Shaping a nanobody to a DUF5678 domain

The site on this DUF5678 domain-containing protein poses a problem of mixed chemistry. Hydrophobic side chains from helices and strands lie among polar groups, and an aspartate sits directly beside an arginine. A binder must cover the greasy surface while accommodating both charges. All structures and binding outcomes described here were predicted by computation, and none was measured.

Target sequence: MAELLTRELKTYEDNFESLVGIYEGKFVVIHGDRVLGSFDSQSDAITWGYREIGNVPFLVKQVNKIEAPLSFVSNLLGV

Starting nanobody sequence: EVQLVESGGGVVQPGGSLRLSCVASRISDELNYMAWYRQTPGNQRDWLATIFELGVKDYADSVKGRFTVSRDNAKNTVYLQMNSLRPEDTALYYCRDGDSNYWGQGTLVTVSS

In silico complex, binder last:
């Protein structure tokens, strides 16, 4: 799972400064090298992702200035 | 490399409307969302609105309900429709392509009473 979303995690990291400046606390949807949307809740982001992108691997990541050492990556397969 | 050209600024009375345009000569493959900012002298640029590749839109609270972002992919153009303009909307307006380090020259909007 983490290996499947490695590209999307890199996309998040490469864009971190822009994302944290605007979307702190919000949830972004990332597929491949594209940031596709920003949402107020995880459930809205997940629902949108399955509706608009489909049942493919995509990352829903909450934008935070400080990542805890025990950060989580959402698992969105299995819906 | 991407080049961004903003246009459509001008002088307008309070309550008026303007539509800004941002034409991109090339869009980055890493990120494909476009955002509008504005800046007054002596201050940092303020984010206003973002439109994402698949049409998701997001707005700062200060402009929500008055400003609308849209895009025309055939023209590589993003628009900012500004309605119900107020003197505090006077600023230099910029567009930005994702997390690129590139900013356009800006287009000046003056709302004078």
């Amino acid at each position: 799972m983490a290996e499947l979303l490695t590209r999307e995690l890199k996309t998040y990291e490469d864009n971190f400064e822009s994302l944290v400046g605007i979307y702190e606390g919000k949830f972004v949807v990332i597929h491949g090298d594209r940031v596709l949307g920003s949402f107020d809740s995880q459930s809205d982001a997940i629902t949108w992702g399955y509706r608009e992108i489909g049942n493919v691997p995509f990352l829903v990541k909450q934008v935070n200035k400080i990542e805890a050492p025990l950060s989580f990556v959402s698992n969105l397969l299995g819906v | 490399e991407v080049q961004l050209v903003e246009s459509g600024g001008g002088v307008v009375q309070p309550g008026g409307s303007l539509r800004l345009s941002c034409v991109a000569s090339r869009i980055s493959d890493e990120l494909n969302y476009m955002a509008w900012y504005r800046q007054t002298p002596g201050n940092q640029r303020d984010w206003l609105a973002t439109i994402f590749e698949l049409g998701v839109k997001d707005y700062a609270d200060s402009v929500k309900g008055r400003f609308t972002v849209s895009r025309d992919n055939a023209k590589n153009t993003v628009y900012l429709q500004m309605n119900s303009l107020r003197p505090e909307d006077t600023a230099l307006y910029y567009c930005r392509d994702g997390d690129s380090n590139y900013w356009g020259q800006g287009t000046l909007v003056t709302v004078s009473s």

Residues are numbered sequentially along each chain, without an antibody numbering scheme. In the starting model, the binder's CDR2 loop lay across the target's strand residues Arg34 to Phe39, CDR1 reached Arg34, Val35 and helical Ser18, and framework Trp47 rested against the target's Ile22. Replacements always refer to the binder. Each design was compared with the baseline, meaning the best design up to that point.

The first design combined D29L and N32S in CDR1. Asp29 had hydrogen-bonded through the backbone to the target's Arg34, and Asn32 had leaned on the same arginine. Predicted affinity was lower. No reliable pose emerged, so any explanation is tentative, but the pair may have disturbed how the loop met Arg34.

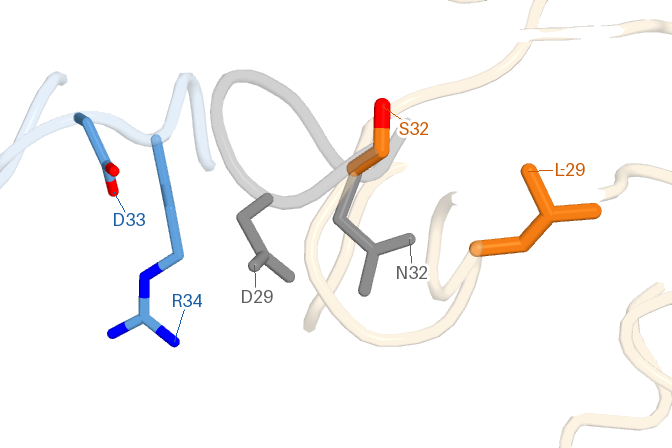
D29L and N32S are shown near Asp33 and Arg34, with old side chains gray, new ones orange and target residues blue. Dashes in these pictures mark polar contacts in a single prediction; the text goes by what most predictions agree on, which may be fewer bonds.

D29P and N32L replaced the same two neighbors of the target's Arg34. The modelled interface deteriorated, again without a trustworthy pose. Proline restricts the backbone and leucine cannot form side-chain hydrogen bonds, so either might have suited this polar edge poorly.

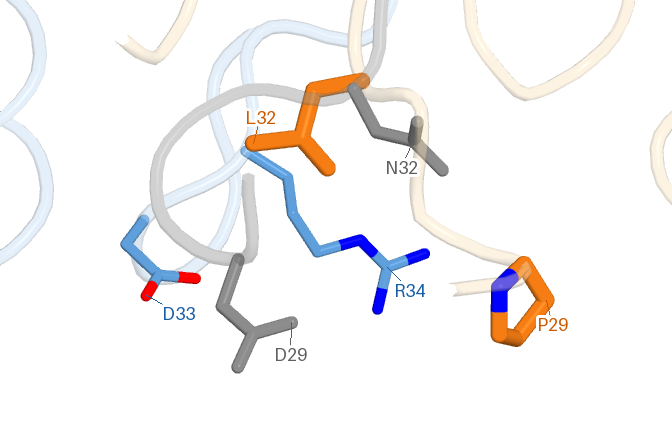
D29P and N32L appear with the target's Asp33 and Arg34.

Next came E30R in CDR1 and D99K in CDR3. Glu30 had only grazed the target's Asp33 and Arg34, and Asp99 had brushed its Asn15. The pair was predicted to stabilize the complex and became the baseline. Arg30 formed a salt bridge with Asp33 and lay against Arg34 despite their like charges, while Lys99 hovered near Asp14 and Asn15. The binder's Tyr33 gained contact with Asn15 and Leu19, although its Asp58 lost a salt bridge to Lys26. Removing acids from the vicinity of target aspartates may have mattered as much as adding bases.

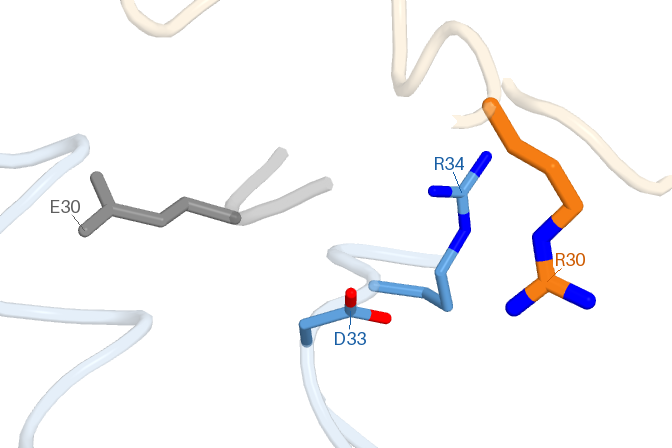
E30R is shown beside the target's Asp33 and Arg34, with the old binder laid onto the new pose.

G98N added a side chain in CDR3, where Gly98 had skimmed the target's Asp14, Asn15 and Ser18. Predicted affinity was essentially unchanged, and the baseline stayed. Asn98 hydrogen-bonded to Asn15 and the binder's Asp58 regained its salt bridge, but Arg30 lost its own. The gains and losses plausibly cancelled.

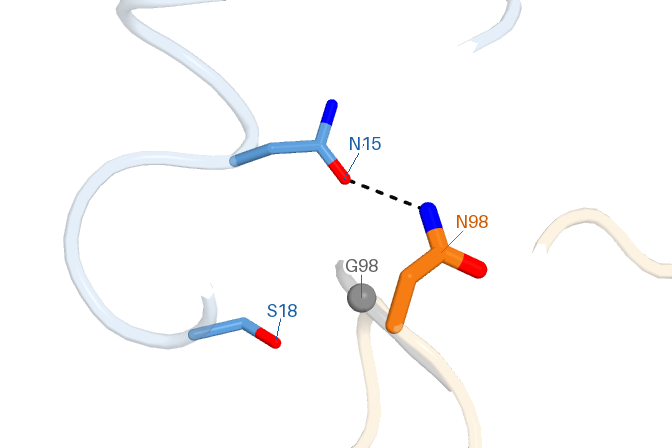
G98N appears with the target's Asn15 and Ser18.

R30K was then paired with F52L. Arg30 had engaged the target's Asp33 and Arg34, while Phe52 in CDR2 had covered Tyr23 and the strand from Val35 to Ser38. The modelled interface deteriorated sharply, and the binder could not be placed with confidence. Lysine preserves the positive charge, so suspicion fell on the lost aromatic ring, though this design could not separate the two.

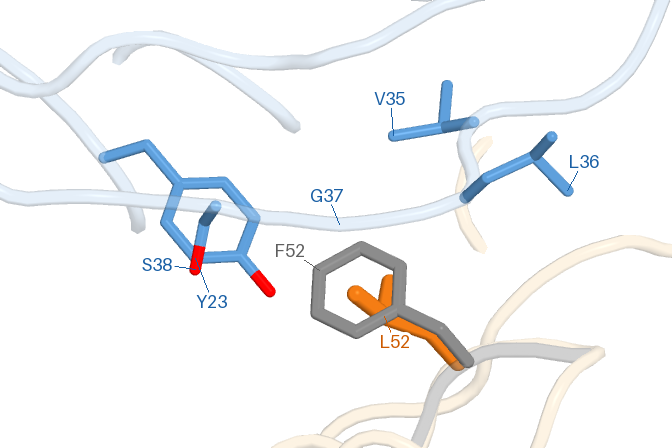
F52L is shown against the target's Tyr23 and Val35 to Ser38.

G98L returned to the glycine lying loosely over the target's Asp14, Asn15 and Ser18. Predicted affinity was much higher, and this design became the baseline. Leu98 nestled against Ser18 and Ile22 and made a backbone hydrogen bond to Ser18. Elsewhere in the binder, Tyr33 hydrogen-bonded to Asn15 and Lys99 formed a salt bridge with Asp33, while Asn32 let go of the target and Asp29 came near the like-charged Asp33. Since asparagine had brought no gain here, the benefit probably came from hydrophobic bulk that reached Ile22.

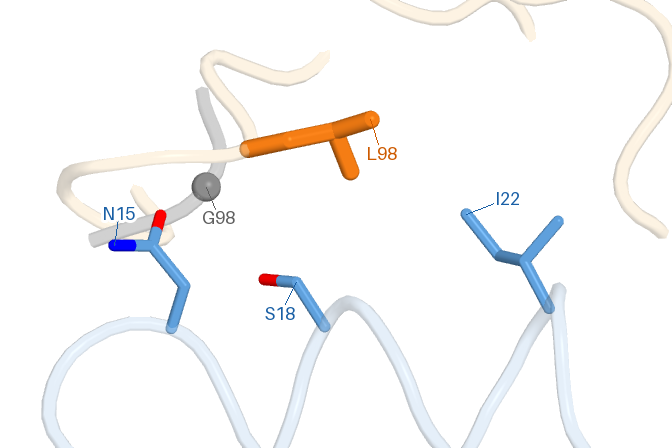
G98L appears with the target's Asn15, Ser18 and Ile22.

N101G removed a CDR3 side chain from Asn101, which had hydrogen-bonded to the target's Ser18. The modelled interface neither improved nor deteriorated appreciably, so the baseline was kept. Gly101 made no lasting contact. The hydrogen bond was apparently worth little, as is common where water can take over as a partner.

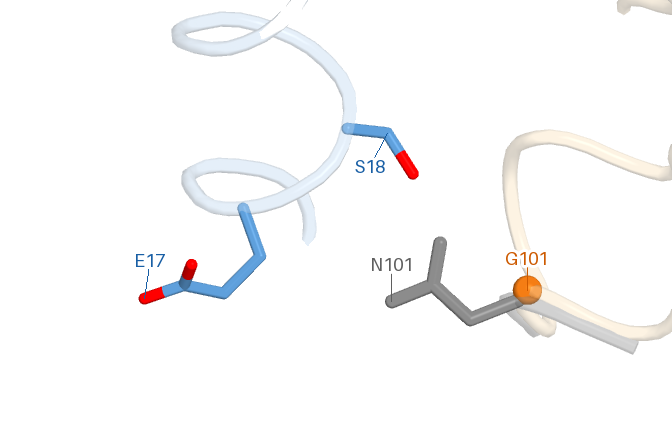
N101G is shown near the target's Glu17 and Ser18.

R30G and K99G stripped away two side chains that formed salt bridges with the target's Asp33, one of which, Arg30, also touched Arg34. Predicted affinity held about level, and the baseline stood. Gly30 and the binder's Asp29 made backbone hydrogen bonds to Arg34, while Gly99 merely brushed Asn15. Those bonds may have compensated, or the salt bridges may have contributed little. Positive charge at these positions was evidently not essential in the model.

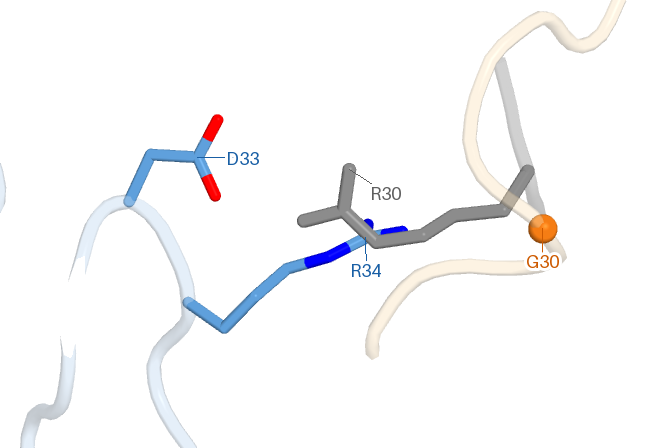
R30G appears beside the target's Asp33 and Arg34.

The following design carried N32H and N101D. Asn32 by now had no stable contact, and Asn101 hydrogen-bonded to the target's Ser18. The modelled interface improved, and both replacements joined the baseline. His32 stayed clear of the target, Asp101 only grazed Ser18, and the binder's Trp47 gained contact with Tyr23. These contacts do not explain the gain well, and neither replacement can be credited alone.

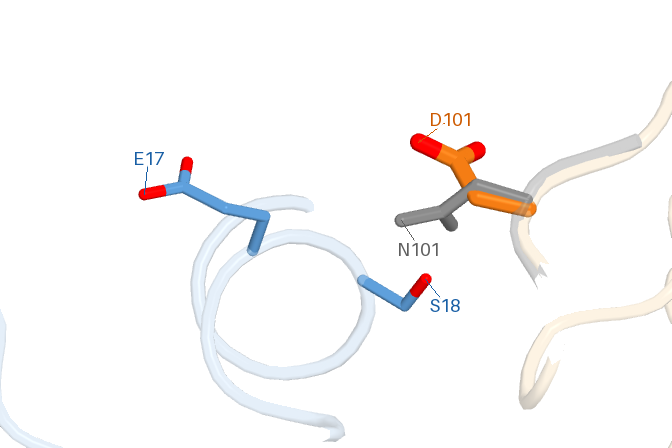
N101D is shown near the target's Glu17 and Ser18.

R30G was next combined with F52L, altering the arginine beside the target's Asp33 and Arg34 and the ring over its Tyr23 and Val35 to Ser38. Together they were predicted to destabilize the complex greatly. Gly30 had no persistent contact. Leu52 still reached Val35, Leu36 and Gly37 but missed Tyr23 and Ser38, and the binder's Trp47 contact and Thr50 hydrogen bond with Tyr23 disappeared. As R30G had been tolerated in another pairing, the likelier cause was that leucine could not span the ring's footprint.

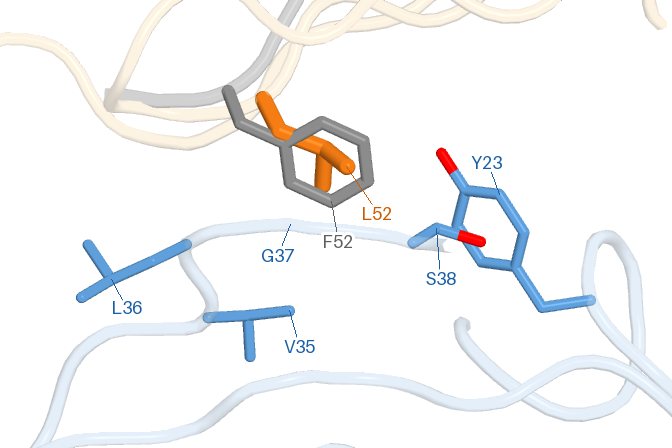
F52L appears with the target's Tyr23 and Val35 to Ser38.

K99I and D101L introduced hydrophobic side chains into CDR3. Lys99 had held the target's Asp33 by a salt bridge and a hydrogen bond to its backbone, and Asp101 had lightly touched Ser18. Predicted affinity was far lower. Ile99 scarcely reached Asn15, and Leu101 lay against Glu17. Glycine had been tolerated at each position in earlier designs, which suggests that greasy bulk in polar surroundings cost more than the lost bonds alone.

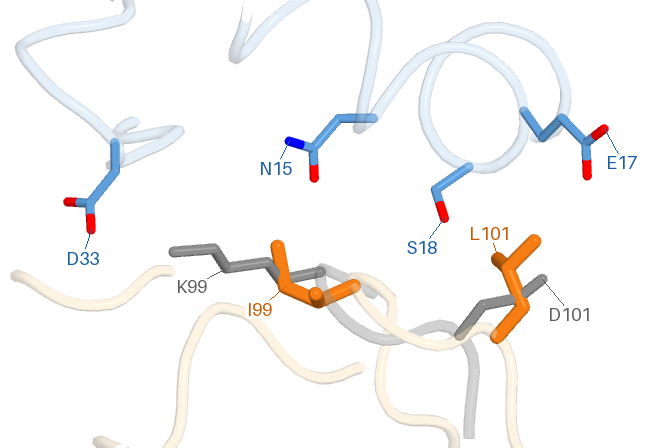
K99I and D101L are shown with the target's Asn15, Glu17, Ser18 and Asp33.

Y33H and F52L changed two aromatic residues. The binder's Tyr33 had hydrogen-bonded to the target's Asn15 and pressed against Asn15, Leu19 and Val35, while Phe52 bridged Tyr23 and the strand. A large deterioration of the modelled interface followed. The pose shifted, with His33 keeping the hydrogen bond and Val35 but losing Leu19, and Leu52 retaining only Leu36 and Gly37. The smaller side chains probably left the hydrophobic center underfilled.

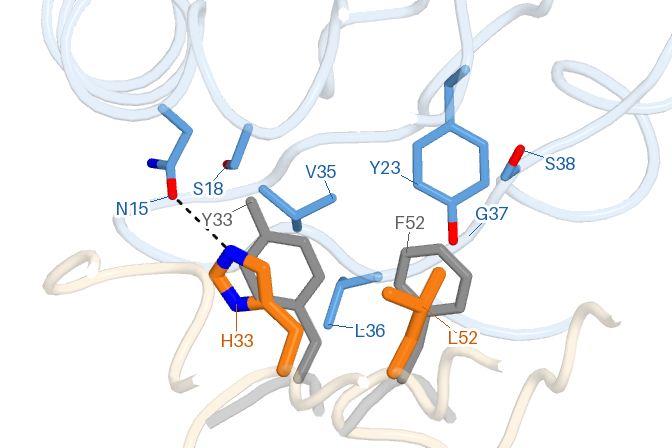
Y33H and F52L appear with the target's Asn15, Ser18, Tyr23 and Val35 to Ser38.

F52L and E53D altered adjacent CDR2 residues, the ring lying over the strand and a glutamate that lay along the target's Arg34 and formed a salt bridge with it. Predicted affinity was much lower, with no dependable pose. Aspartate keeps the charge but has less reach. That may have added to the damage, although every earlier design containing F52L had fared similarly.

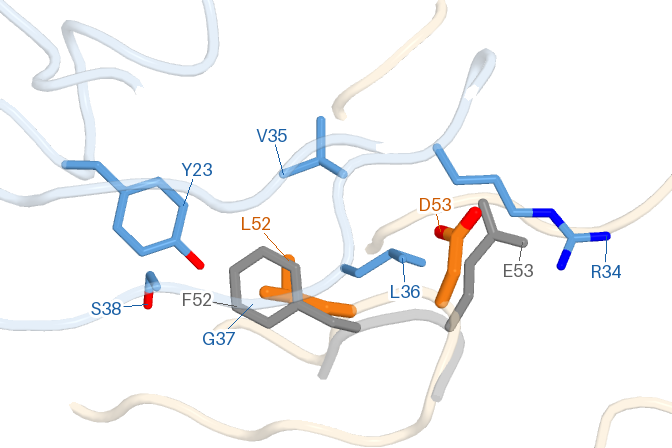
F52L and E53D are shown against the target's Tyr23 and Arg34 to Ser38.

Another design paired D58P with R96H. Asp58 in CDR2 had touched and hydrogen-bonded to the target's Tyr23, and Arg96 in CDR3 had done the same with Ser18. The combination was predicted to destabilize the complex strongly. Pro58 and His96 each kept only a glancing contact, despite new contacts from the binder's Tyr37 to Ile22 and its Val56 to Phe39. The lost hydrogen bonds, or backbone strain from proline, could account for the result.

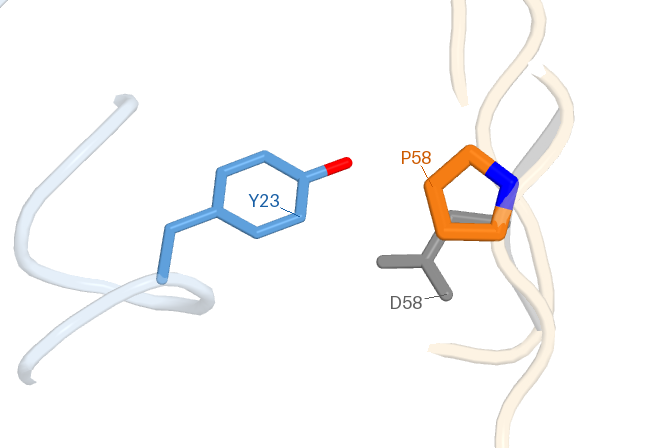
D58P appears beside the target's Tyr23.

R30G and K99R revisited the two partners of the target's Asp33, where Arg30 also touched Arg34 and Lys99 also bonded to the aspartate's backbone. Predicted affinity was lower. Gly30 made no consistent contact, and Arg99 kept the salt bridge without the backbone bond. Because glycine at both positions had been neutral earlier, lost contacts are an incomplete explanation, and the bulkier arginine may have fitted awkwardly.

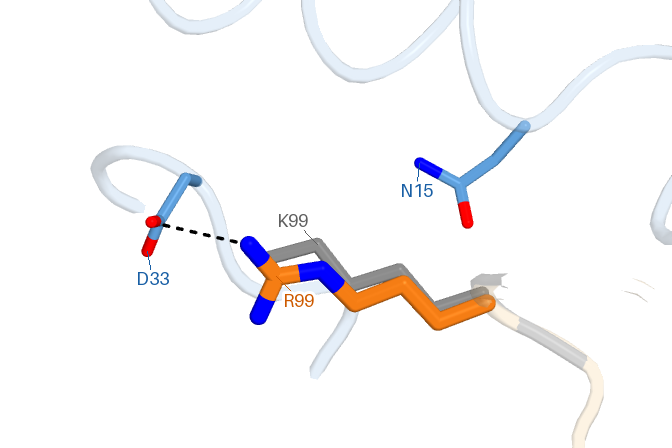
K99R is shown with the target's Asn15 and Asp33.

F52E and L54G replaced the ring over the target's Tyr23 and strand, together with a leucine resting on its Leu36. The modelled interface deteriorated severely, and no credible pose was found. Glutamate would bring a charge onto a largely nonpolar patch, and glycine would leave Leu36 less covered, so both were plausible liabilities.

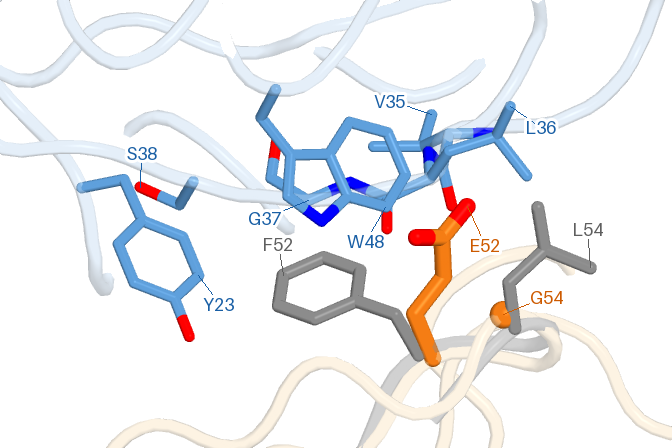
F52E and L54G appear with the target's Tyr23, Val35 to Ser38 and Trp48, with the variant laid onto the earlier design's pose.

R30K was then joined by T50L. Arg30 had contacted the target's Asp33 and Arg34, and Thr50 in CDR2 had hydrogen-bonded to its Tyr23. These replacements were predicted to destabilize the complex substantially. Lys30 found no steady partner. Leu50 touched Tyr23 without a hydrogen bond, and the binder's Trp47 lost contact with that tyrosine. A larger, nonpolar residue may have crowded a spot suited to a small hydroxyl-bearing one.

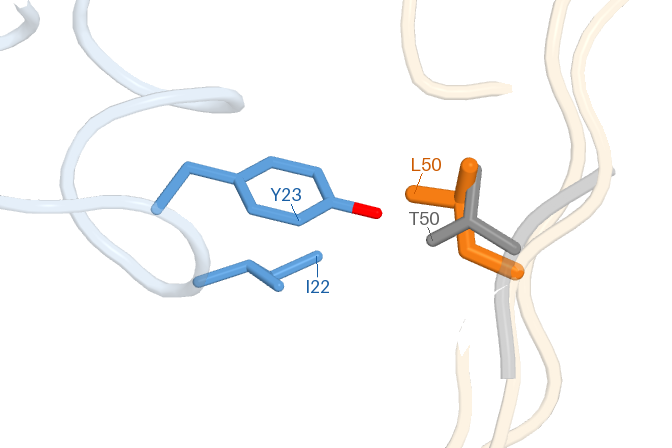
T50L is shown beside the target's Ile22 and Tyr23.

Y33R and V56G changed the tyrosine that met the target's Asn15, Leu19 and Val35 and the CDR2 valine that lay against its Gly37 and Trp48. Predicted affinity was far lower, and the binder's placement was uncertain. A charge next to Leu19 and Val35, a gap next to Trp48, or both may have been responsible.

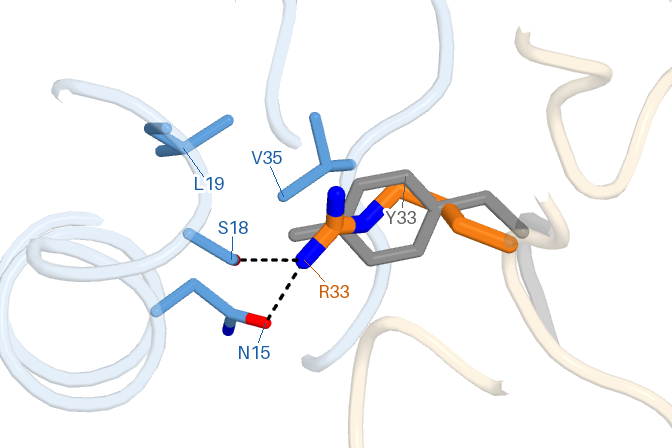
Y33R appears with the target's Asn15, Ser18, Leu19 and Val35.

F52Y and E53Q added a hydroxyl to the ring covering the strand and neutralized the glutamate paired with the target's Arg34. The modelled interface deteriorated greatly and yielded no convincing pose. The hydroxyl may have lacked room, or the salt bridge may have been needed. Even chemically conservative replacements can be costly in combination.

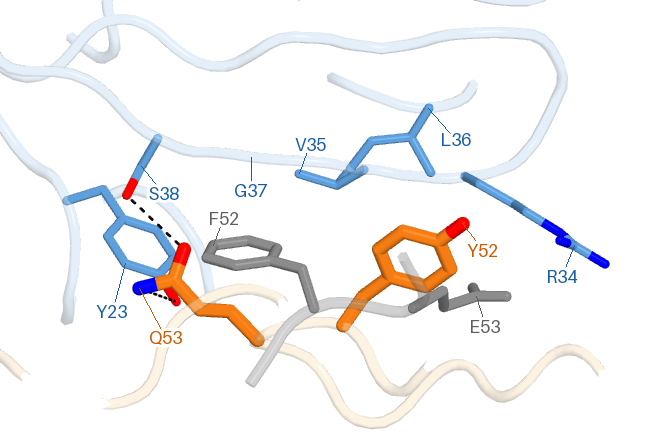
F52Y and E53Q are shown against the target's Tyr23 and Arg34 to Ser38.

The best design overall carried E30R, N32H, G98L, D99K and N101D. Its interface was modelled with confidence, and its predicted affinity was far higher than that of the starting nanobody.

Final sequence: EVQLVESGGGVVQPGGSLRLSCVASRISDRLHYMAWYRQTPGNQRDWLATIFELGVKDYADSVKGRFTVSRDNAKNTVYLQMNSLRPEDTALYYCRDLKSDYWGQGTLVTVSS

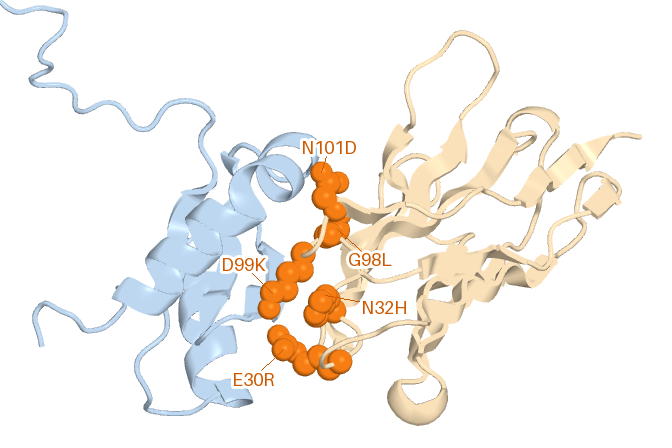
The whole final complex is shown with the target pale blue, the binder pale orange and the side chains that differ from the start as orange spheres.

For this target, the predictions favored a well-filled hydrophobic center. The clearest evidence was for leucine at binder position 98, against the target's Ser18 and Ile22. They also favored keeping Phe52 over Tyr23 and the strand, and Tyr33 against Asn15, Leu19 and Val35, with Trp47, Leu54 and Val56 completing the cover. Every design that replaced Phe52 or Tyr33 fared much worse, though always with a second replacement present.

Around that center, the predictions favored polar partners: the binder's Thr50 and Asp58 for the target's Tyr23, Arg96 for Ser18, and Glu53 for Arg34, each likewise supported only by paired replacements. Near the target's Asp33, Arg30 and Lys99 were preferred to acids, although glycines served about as well. The models argued against shrinking or charging the central aromatic residues, against putting hydrophobic bulk at positions 99 and 101 together, and against assuming that an extra hydrogen bond or salt bridge must raise predicted affinity.